Mutating a minibinder against Adlercreutzia RecX

The starting design was a helical minibinder of 91 residues, and modelling found no reliable placement for it on its target. That target was the regulatory protein RecX from Adlercreutzia, possibly just one domain of it. All structures and binding effects described here were computed, and none was measured.

Target sequence: MEVDIETLGATEQQDAAFAKVLRCASAAEQSSLKMRKKLSDAGFSSDAIEFALQKAQRVGAIDDVRYAECLVRSHALAGKGMEFAKREVAALGLDIDDLEAYQAYQDAGEHAHIEAAYDILSRHPIRARDARAAAFRKLLAKGYRGDIASKAVSLWMEQRDNGV

Starting design: DEEDENERILQKIQRILDKLEDIFDAILRAIIRAARRLPDDDRRERIKRRVLRARKAFQRFLFRLRAFFVALLFGDDILDAVAGFDDDDLR

The two are predicted to dock like this:
């Protein structure tokens, strides 16, 4: 059943928008950017959206730094690269270099990142005619920077040629 | 004024929950580090998968806790939603 947001008075829209923020935040970590889009798509006025987001941030239901730290940690634990996370963090107006989770990721060093990318290729058969290009695209899709991806693909190709 | 005090209390609660999340993540990182010493690739991968699942479950628990305390201080409607929320809402 659709709720007709446009018939609500200003205070009622503010309360409804804030309730929607809390409901969404209880299910998953939310960024202010994503939540603004959800509220806009639901038909809330700009004033109601801004009120709800400011209140949510004051009470800690939305915290863009916490969201960004969570995102980076999830990518690291999953063995992914950081290129997509960088874009999302930048879209929030944050500097990824200030995040503790990213500093920890960088401290592991280039060799660790190449090794993680290589492990992805080792576990997933690639049966394309151009195995090098397919492997490279796969690592880019996993968020790896091109230089890391290229080095991991080269190492992987050497192992394939040796019959591994 | 009462709303301002509730905000301060809630901010303290959120900071405590942030610390709890950090401690849990540190424990998970230590488990992965210890697993690297195991000789069996299959066992290492199983532990990594279990760690990722445990992190997801703990994050869901923390999301519910954060929302619960917000609802406790700011309104009954969201408390009912958190207490009775559908599994589909967690996805």
């Amino acid at each position: 059943m659709e709720v007709d947001i446009e018939t609500l008075g200003a205070t009622e829209q503010q309360d409804a928008a804030f309730a929607k923020v809390l409901r969404c935040a209880s299910a998953a970590e939310q960024s202010s950017l994503k939540m603004r889009k959800k509220l806009s798509d639901a038909g809330f006025s700009s004033d109601a959206i801004e009120f709800a987001l400011q209140k949510a941030q004051r009470v800690g239901a939305i915290d863009d730094v916490r969201y960004a730290e969570c995102l980076v940690r999830s990518h690291a634990l999953a063995g992914k690269g950081m290129e997509f996370a960088k874009r999302e963090v930048a879209a929030l107006g944050l500097d990824i270099d200030d995040l503790e989770a990213y500093q920890a990721y960088q401290d592991a060093g280039e060799h660790a990142h190449i090794e993680a990318a290589y492990d992805i290729l080792s576990r997933h058969p690639i049966r394309a005619r151009d195995a090098r290009a397919a492997a490279f695209r796969k690592l880019l899709a996993k968020g790896y920077r091109g230089d890391i991806a290229s080095k991991a693909v080269s190492l992987w190709m050497e192992q394939r040629d040796n019959g591994v | 004024d009462e709303e301002d005090e509730n905000e301060r209390i809630l901010q303290k609660i959120q900071r405590i929950l942030d610390k709890l999340e950090d401690i849990f993540d540190a424990i998970l990182r230590a488990i992965i580090r210890a697993a690297r010493r195991l000789p069996d690739d299959d066992r290492r991968e199983r532990i990594k998968r279990r760690v990722l699942r445990a992190r997801k479950a703990f994050q869901r628990f923390l999301f519910r806790l954060r929302a619960f305390f917000v609802a406790l201080l700011f309104g009954d409607d969201i408390l009912d939603a958190v207490a009775g929320f559908d599994d589909d809402d967690l996805r």

Every mutation was in the binder, and each variant was compared with the parent sequence, meaning the best design up to that point.

L10K/A67R put positive charges in helices 1 and 2, where neither Leu10 nor Ala67 had a known partner. The variant was predicted to keep the affinity of the parent sequence. It also lacked a dependable pose, so it said little about either position.

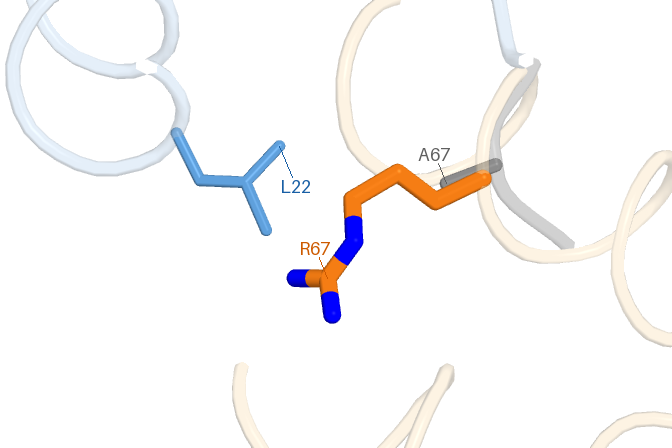
A67R near target Leu22, with the old binder laid onto the new pose, the old side chain gray, the new one orange and target residues blue. Only one of the repeated predictions is pictured each time, with dashes for its possible hydrogen bonds; the description keeps to bonds found in a majority of the models.

L10F replaced the same leucine with an aromatic ring. Computed binding was essentially unaltered. The placement remained uncertain, and the starting design stayed the parent sequence.

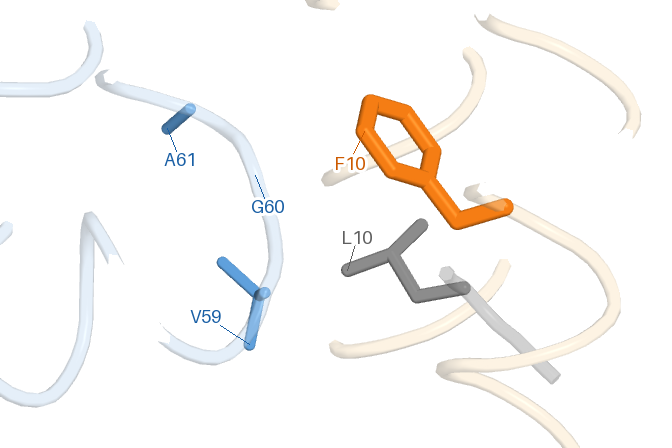
L10F with target Val59, Gly60 and Ala61.

F63N exchanged Phe63 in helix 2, also without assignable contacts, for a small polar residue. In this variant, predicted recognition of the target was far better. A credible pose appeared, with Asn63 against target Ser26 and Ala28. The ring had probably been too bulky to let the helix settle against these small residues. F63N was carried forward.

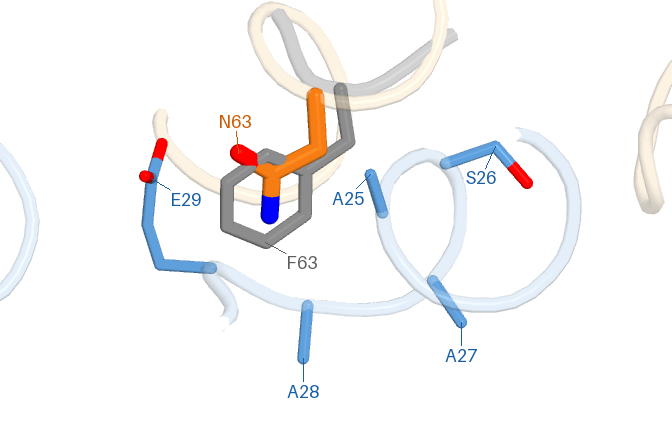
F63N beside target residues Ala25 to Glu29.

R29M/F74Y changed Arg29 in helix 1, which had no stable partner, and Phe74 in helix 2, which lay against target Lys55 and Val59. The variant was predicted to gain affinity. Met29 packed on target Ala76 and Leu77, Tyr74 kept the contacts of the phenylalanine, and binder Lys48 gained a hydrogen bond to the backbone of target Ala78. Covering a nonpolar patch with methionine was a plausible benefit, although neither mutation was tested alone. Both entered the parent sequence.

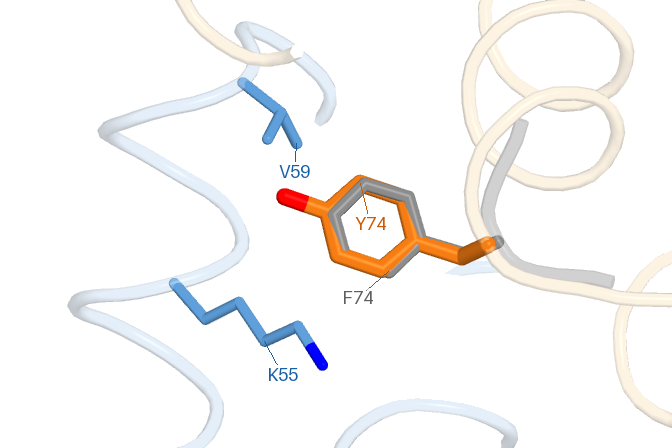
F74Y with target Lys55 and Val59.

E21T/R55Y altered two neighbours of target Arg73. Binder Glu21 formed a salt bridge with it, while binder Arg55 packed on target Arg73, Ser74 and Leu77 and hydrogen-bonded to target Ser74 and the Cys70 backbone. The calculation gave about the same binding. Thr21 lost contact, and Tyr55 gave up the hydrogen bonds but lay across all four target residues. Broad packing and relief of the repulsion between arginines may have offset the lost polar bonds. The pair was not kept.

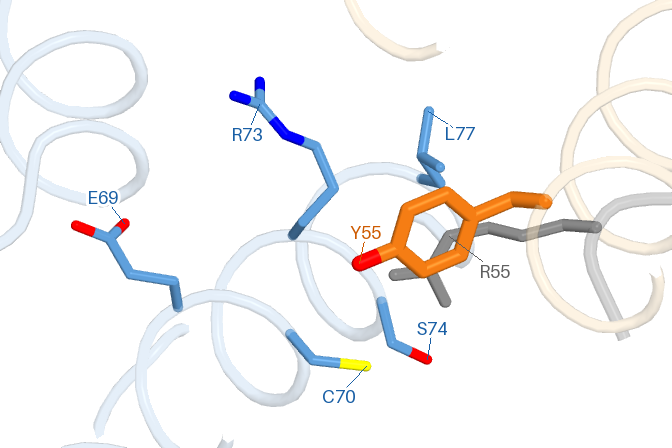
R55Y with target Glu69, Cys70, Arg73, Ser74 and Leu77.

L90A shortened Leu90, which rested on target Arg23 from the binder's terminal loop. Modelled recognition was intact. Ala90 only grazed target Ala27, and binder Ile78 left target Phe18, suggesting that the tail contact contributed little. The parent sequence was retained.

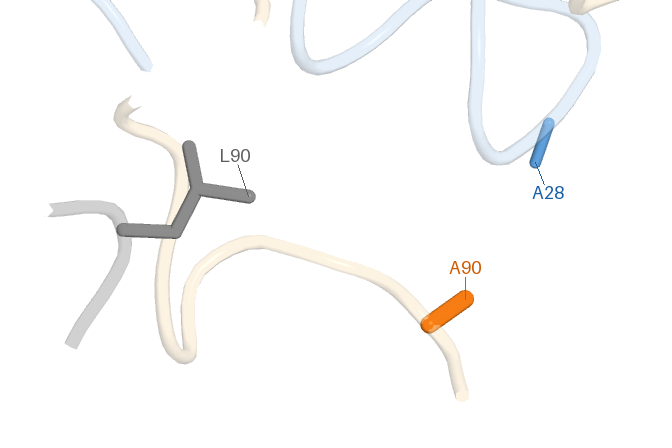
L90A near target Ala28, with the old binder laid onto the new pose.

E3R reversed the charge of Glu3, at the start of helix 1 and only just in reach of target Lys55. The variant was expected to hold the affinity of the parent sequence. Arg3 found no lasting partner, consistent with a position outside the main interface, and was not adopted.

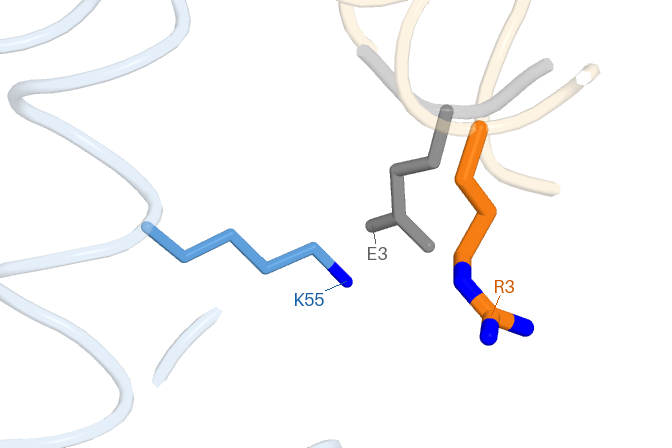
E3R near target Lys55.

L28I moved the branch point of Leu28, a helix 1 residue that brushed target Leu77. Computed binding was again comparable. Ile28 made the same marginal contact, which likely explained why its shape mattered so little. Leucine stayed.

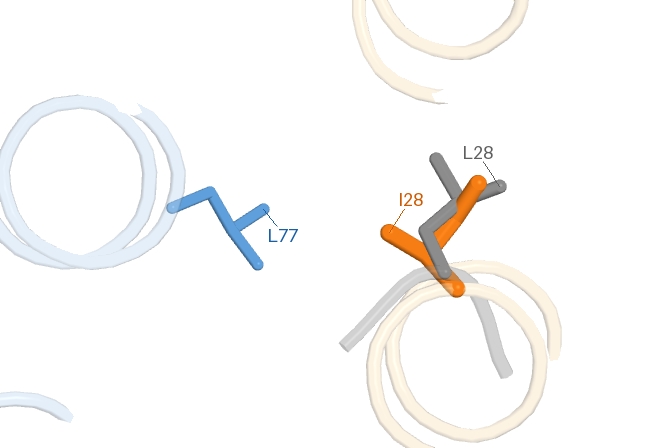
L28I with target Leu77.

L10Q made Leu10 polar, at a spot in helix 1 that packed on target Val59 in the parent sequence. In this variant, predicted recognition was poorer. Gln10 still reached the valine, but binder Gln14 lost its hydrogen bond to that residue's backbone. An amide was probably a worse partner for the nonpolar side chain and may have shifted the helix. The earlier lysine and phenylalanine variants, having no reliable pose, could not test this idea. L10Q was dropped.

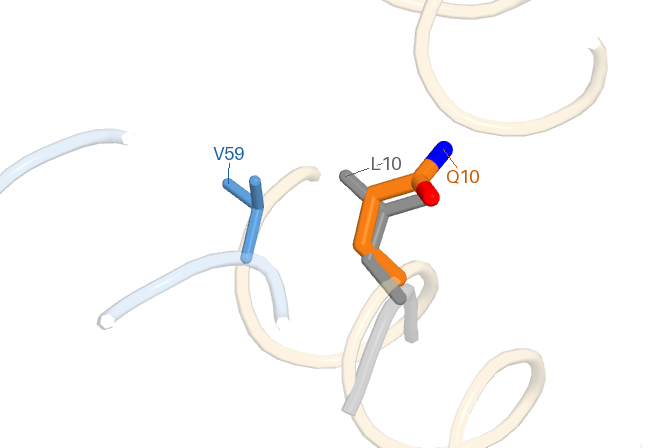
L10Q with target Val59.

R55K/Q59E changed two helix 2 residues: Arg55, with its hydrogen bonds and broad packing, and Gln59, which skimmed target Cys70. The variant was predicted to lose affinity. Lys55 formed neither hydrogen bond and packed only on target Leu77, yet kept a positive charge near target Arg73. Glu59 hardly reached target Ser74. Unlike tyrosine, lysine seemed to offer nothing in return for the lost bonds, though Q59E may have shared the responsibility. Neither was kept.

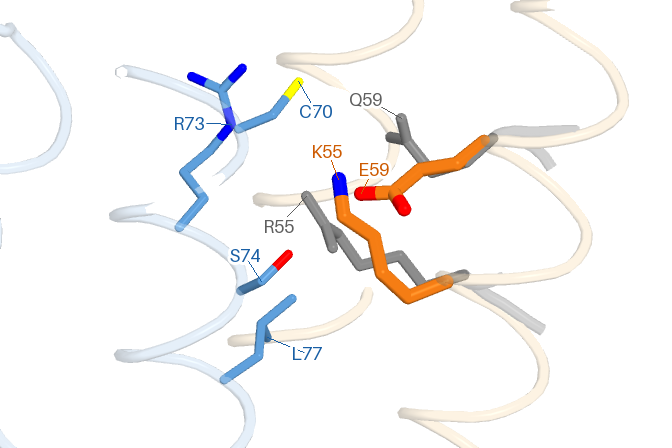
R55K/Q59E with target Cys70, Arg73, Ser74 and Leu77.

D41F/R60M placed two hydrophobic residues in helix 2. Asp41 had slight contact with target Arg123, and Arg60 hydrogen-bonded to the backbone of target Ala27. Binding was computed to be about equal. Phe41 packed on target Ser122 and Arg123, while Met60 only brushed target Ser26 and Ala27. A gain and a loss may have cancelled, or both sites may have mattered little. The parent sequence stood.

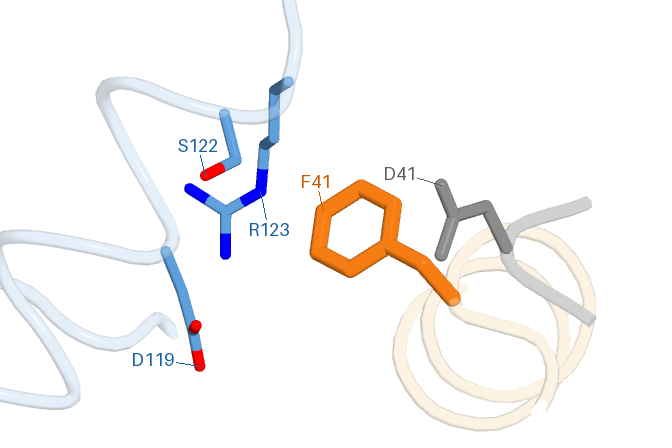
D41F with target Asp119, Ser122 and Arg123.

K48R kept the charge of Lys48, which packed on target Ala78 from helix 2 and hydrogen-bonded to its backbone. Predicted recognition was preserved. Arg48 retained the packing, bonded to the backbone of target Leu77 instead and lay near the like charge of target Arg123. Either long donor apparently suited this helix end, and lysine remained.

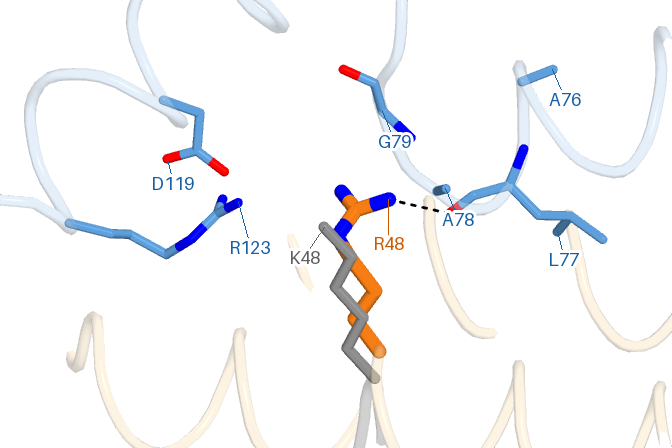
K48R with target Ala76 to Gly79, Asp119 and Arg123.

A67L enlarged Ala67, which sat against target Ser26 from helix 2. The variant was expected to lose affinity. Leu67 reached target Ala25, Ser26 and Ala61, but binder Val70 came away from target Phe18 and Leu22. The extra bulk probably propped the helix off that hydrophobic patch, so touching more residues did not mean a better fit. Alanine was retained.

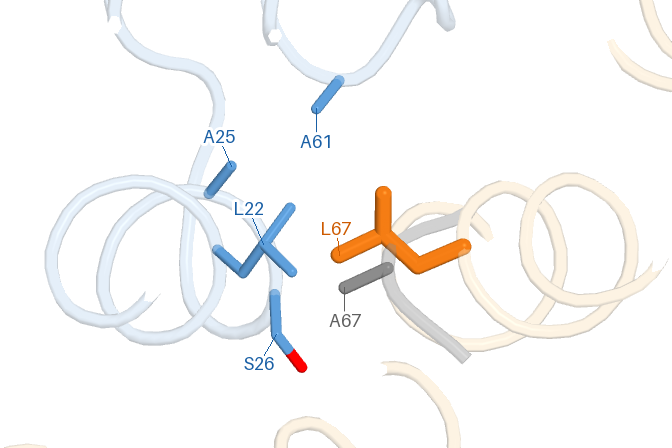
A67L with target Leu22, Ala25, Ser26 and Ala61.

R66F/A67W introduced adjacent aromatic rings. Binder Arg66 had packed against target Arg66 despite their shared charge, and Ala67 against target Ser26. Computed binding was far weaker. No trustworthy pose remained, and the variant was discarded. Crowding by tryptophan would agree with the leucine result, but the effect of R66F could not be separated. A67R had been tried only before there was a pose to lose.

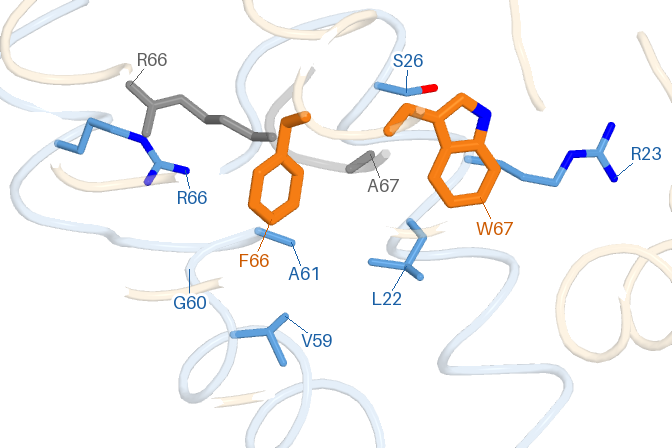
R66F/A67W with target Leu22, Arg23, Ser26, Val59 to Ala61 and Arg66.

L10A/V70A trimmed two residues that met at target Val59, with Val70 in helix 2 also covering target Phe18 and Leu22. In this variant, modelled recognition was poorer. Ala10 still touched the valine, but Ala70 made only glancing contacts and binder Gln14 again lost its backbone hydrogen bond. An underfilled hydrophobic patch was the likely cause, with the share of each mutation unresolved. Both were set aside.

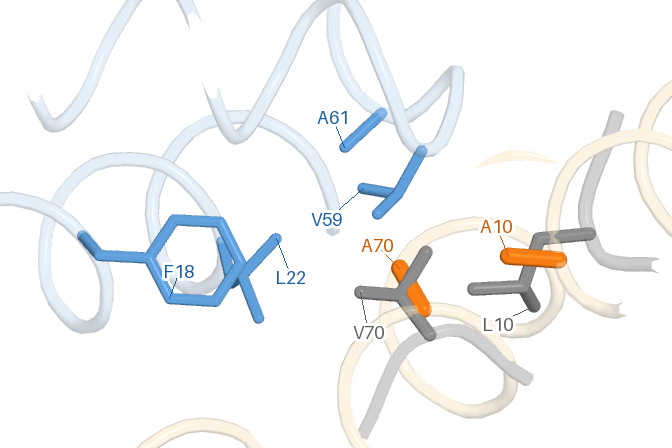
L10A/V70A with target Phe18, Leu22, Val59 and Ala61.

E7D shortened Glu7 in helix 1, which packed on target Arg58 and formed a salt bridge with it. The variant was predicted to match the parent sequence in affinity. Asp7 kept both interactions, so either acid seemed long enough. Glutamate stayed.

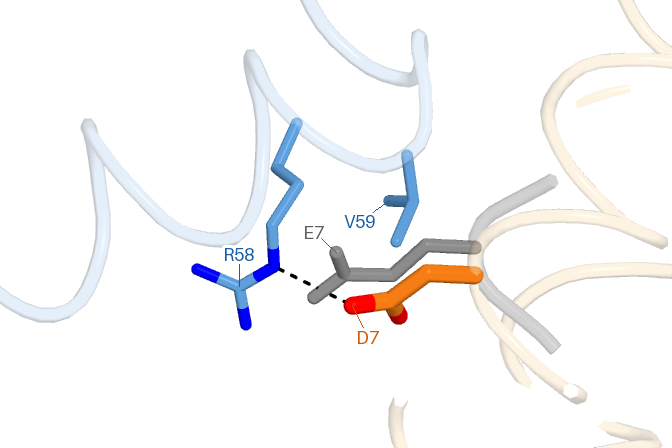
E7D with target Arg58 and Val59.

D22V removed the charge of Asp22 in helix 1, which paired with target Arg73 but also lay close to target Glu100. The calculation gave tighter binding. Val22 scarcely met the arginine. Elsewhere, binder Asp18 gained a salt bridge to target Arg66, binder Gln11 a hydrogen bond to the target Gln57 backbone, and binder Asp25 packing on target Leu77. Removing the repulsion may have let helix 1 seat better, while binder Glu21 and Asp25 still balanced target Arg73. D22V joined the parent sequence.

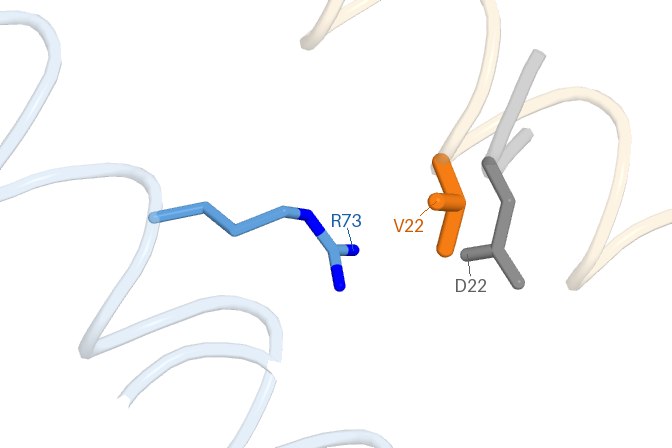
D22V with target Arg73.

P39A/D41P moved a proline from the loop, where Pro39 had no persistent contact, into helix 2, where Asp41 now grazed target Ser122. Predicted recognition was about the same. Ala39 stayed clear of the target and Pro41 only brushed target Arg123. Binder Arg44 gained a salt bridge to target Asp119 and a hydrogen bond to target Ser122, and the contacts did not explain why these brought no benefit. The pair was not adopted.

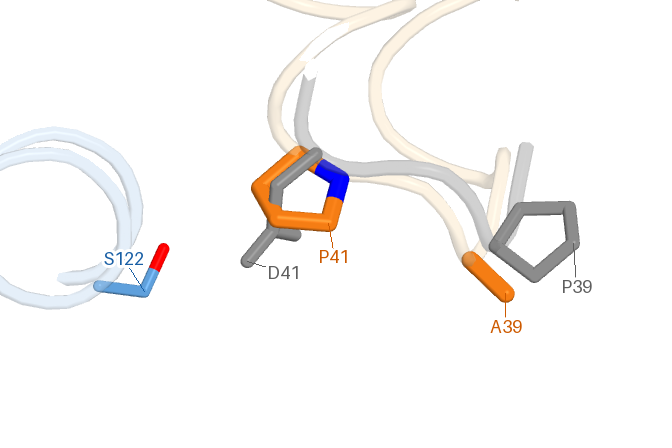
P39A/D41P near target Ser122.

The best design overall was the D22V variant, carrying D22V/R29M/F63N/F74Y. It had a confidently modelled interface and was predicted to bind far better than the starting design.

Final design: DEEDENERILQKIQRILDKLEVIFDAILMAIIRAARRLPDDDRRERIKRRVLRARKAFQRFLNRLRAFFVALLYGDDILDAVAGFDDDDLR

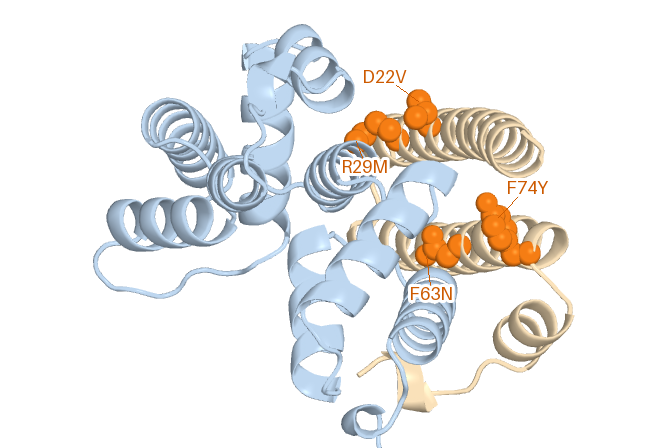
The final complex, with the target pale blue, the binder pale orange and side chains that differ from the start shown as orange spheres.

The predictions favored a binder that brought helix 2 close to target Ser26, with compact Asn63 and Ala67, and covered two nonpolar patches. Binder Leu10, Val70, Tyr74, Ile78 and Val82 covered the one formed by target Phe18, Leu22 and Val59, while binder Met29, Ile32 and Leu52 covered the one around target Leu77.

Around these patches, the favored design set acids against the target's arginines: binder Glu7 at Arg58, Asp18 at Arg66, Glu21 and Asp25 at Arg73, and Glu45 at Arg123. Binder Gln11, Gln14, Lys48 and Arg55 supplied hydrogen bonds to the target backbone, although many of these polar contacts were not tested individually. The predictions argued against bulk at binder positions 63 and 67, glutamine at 10, an acid at 22 near target Glu100, and the pairs L10A/V70A and R55K/Q59E.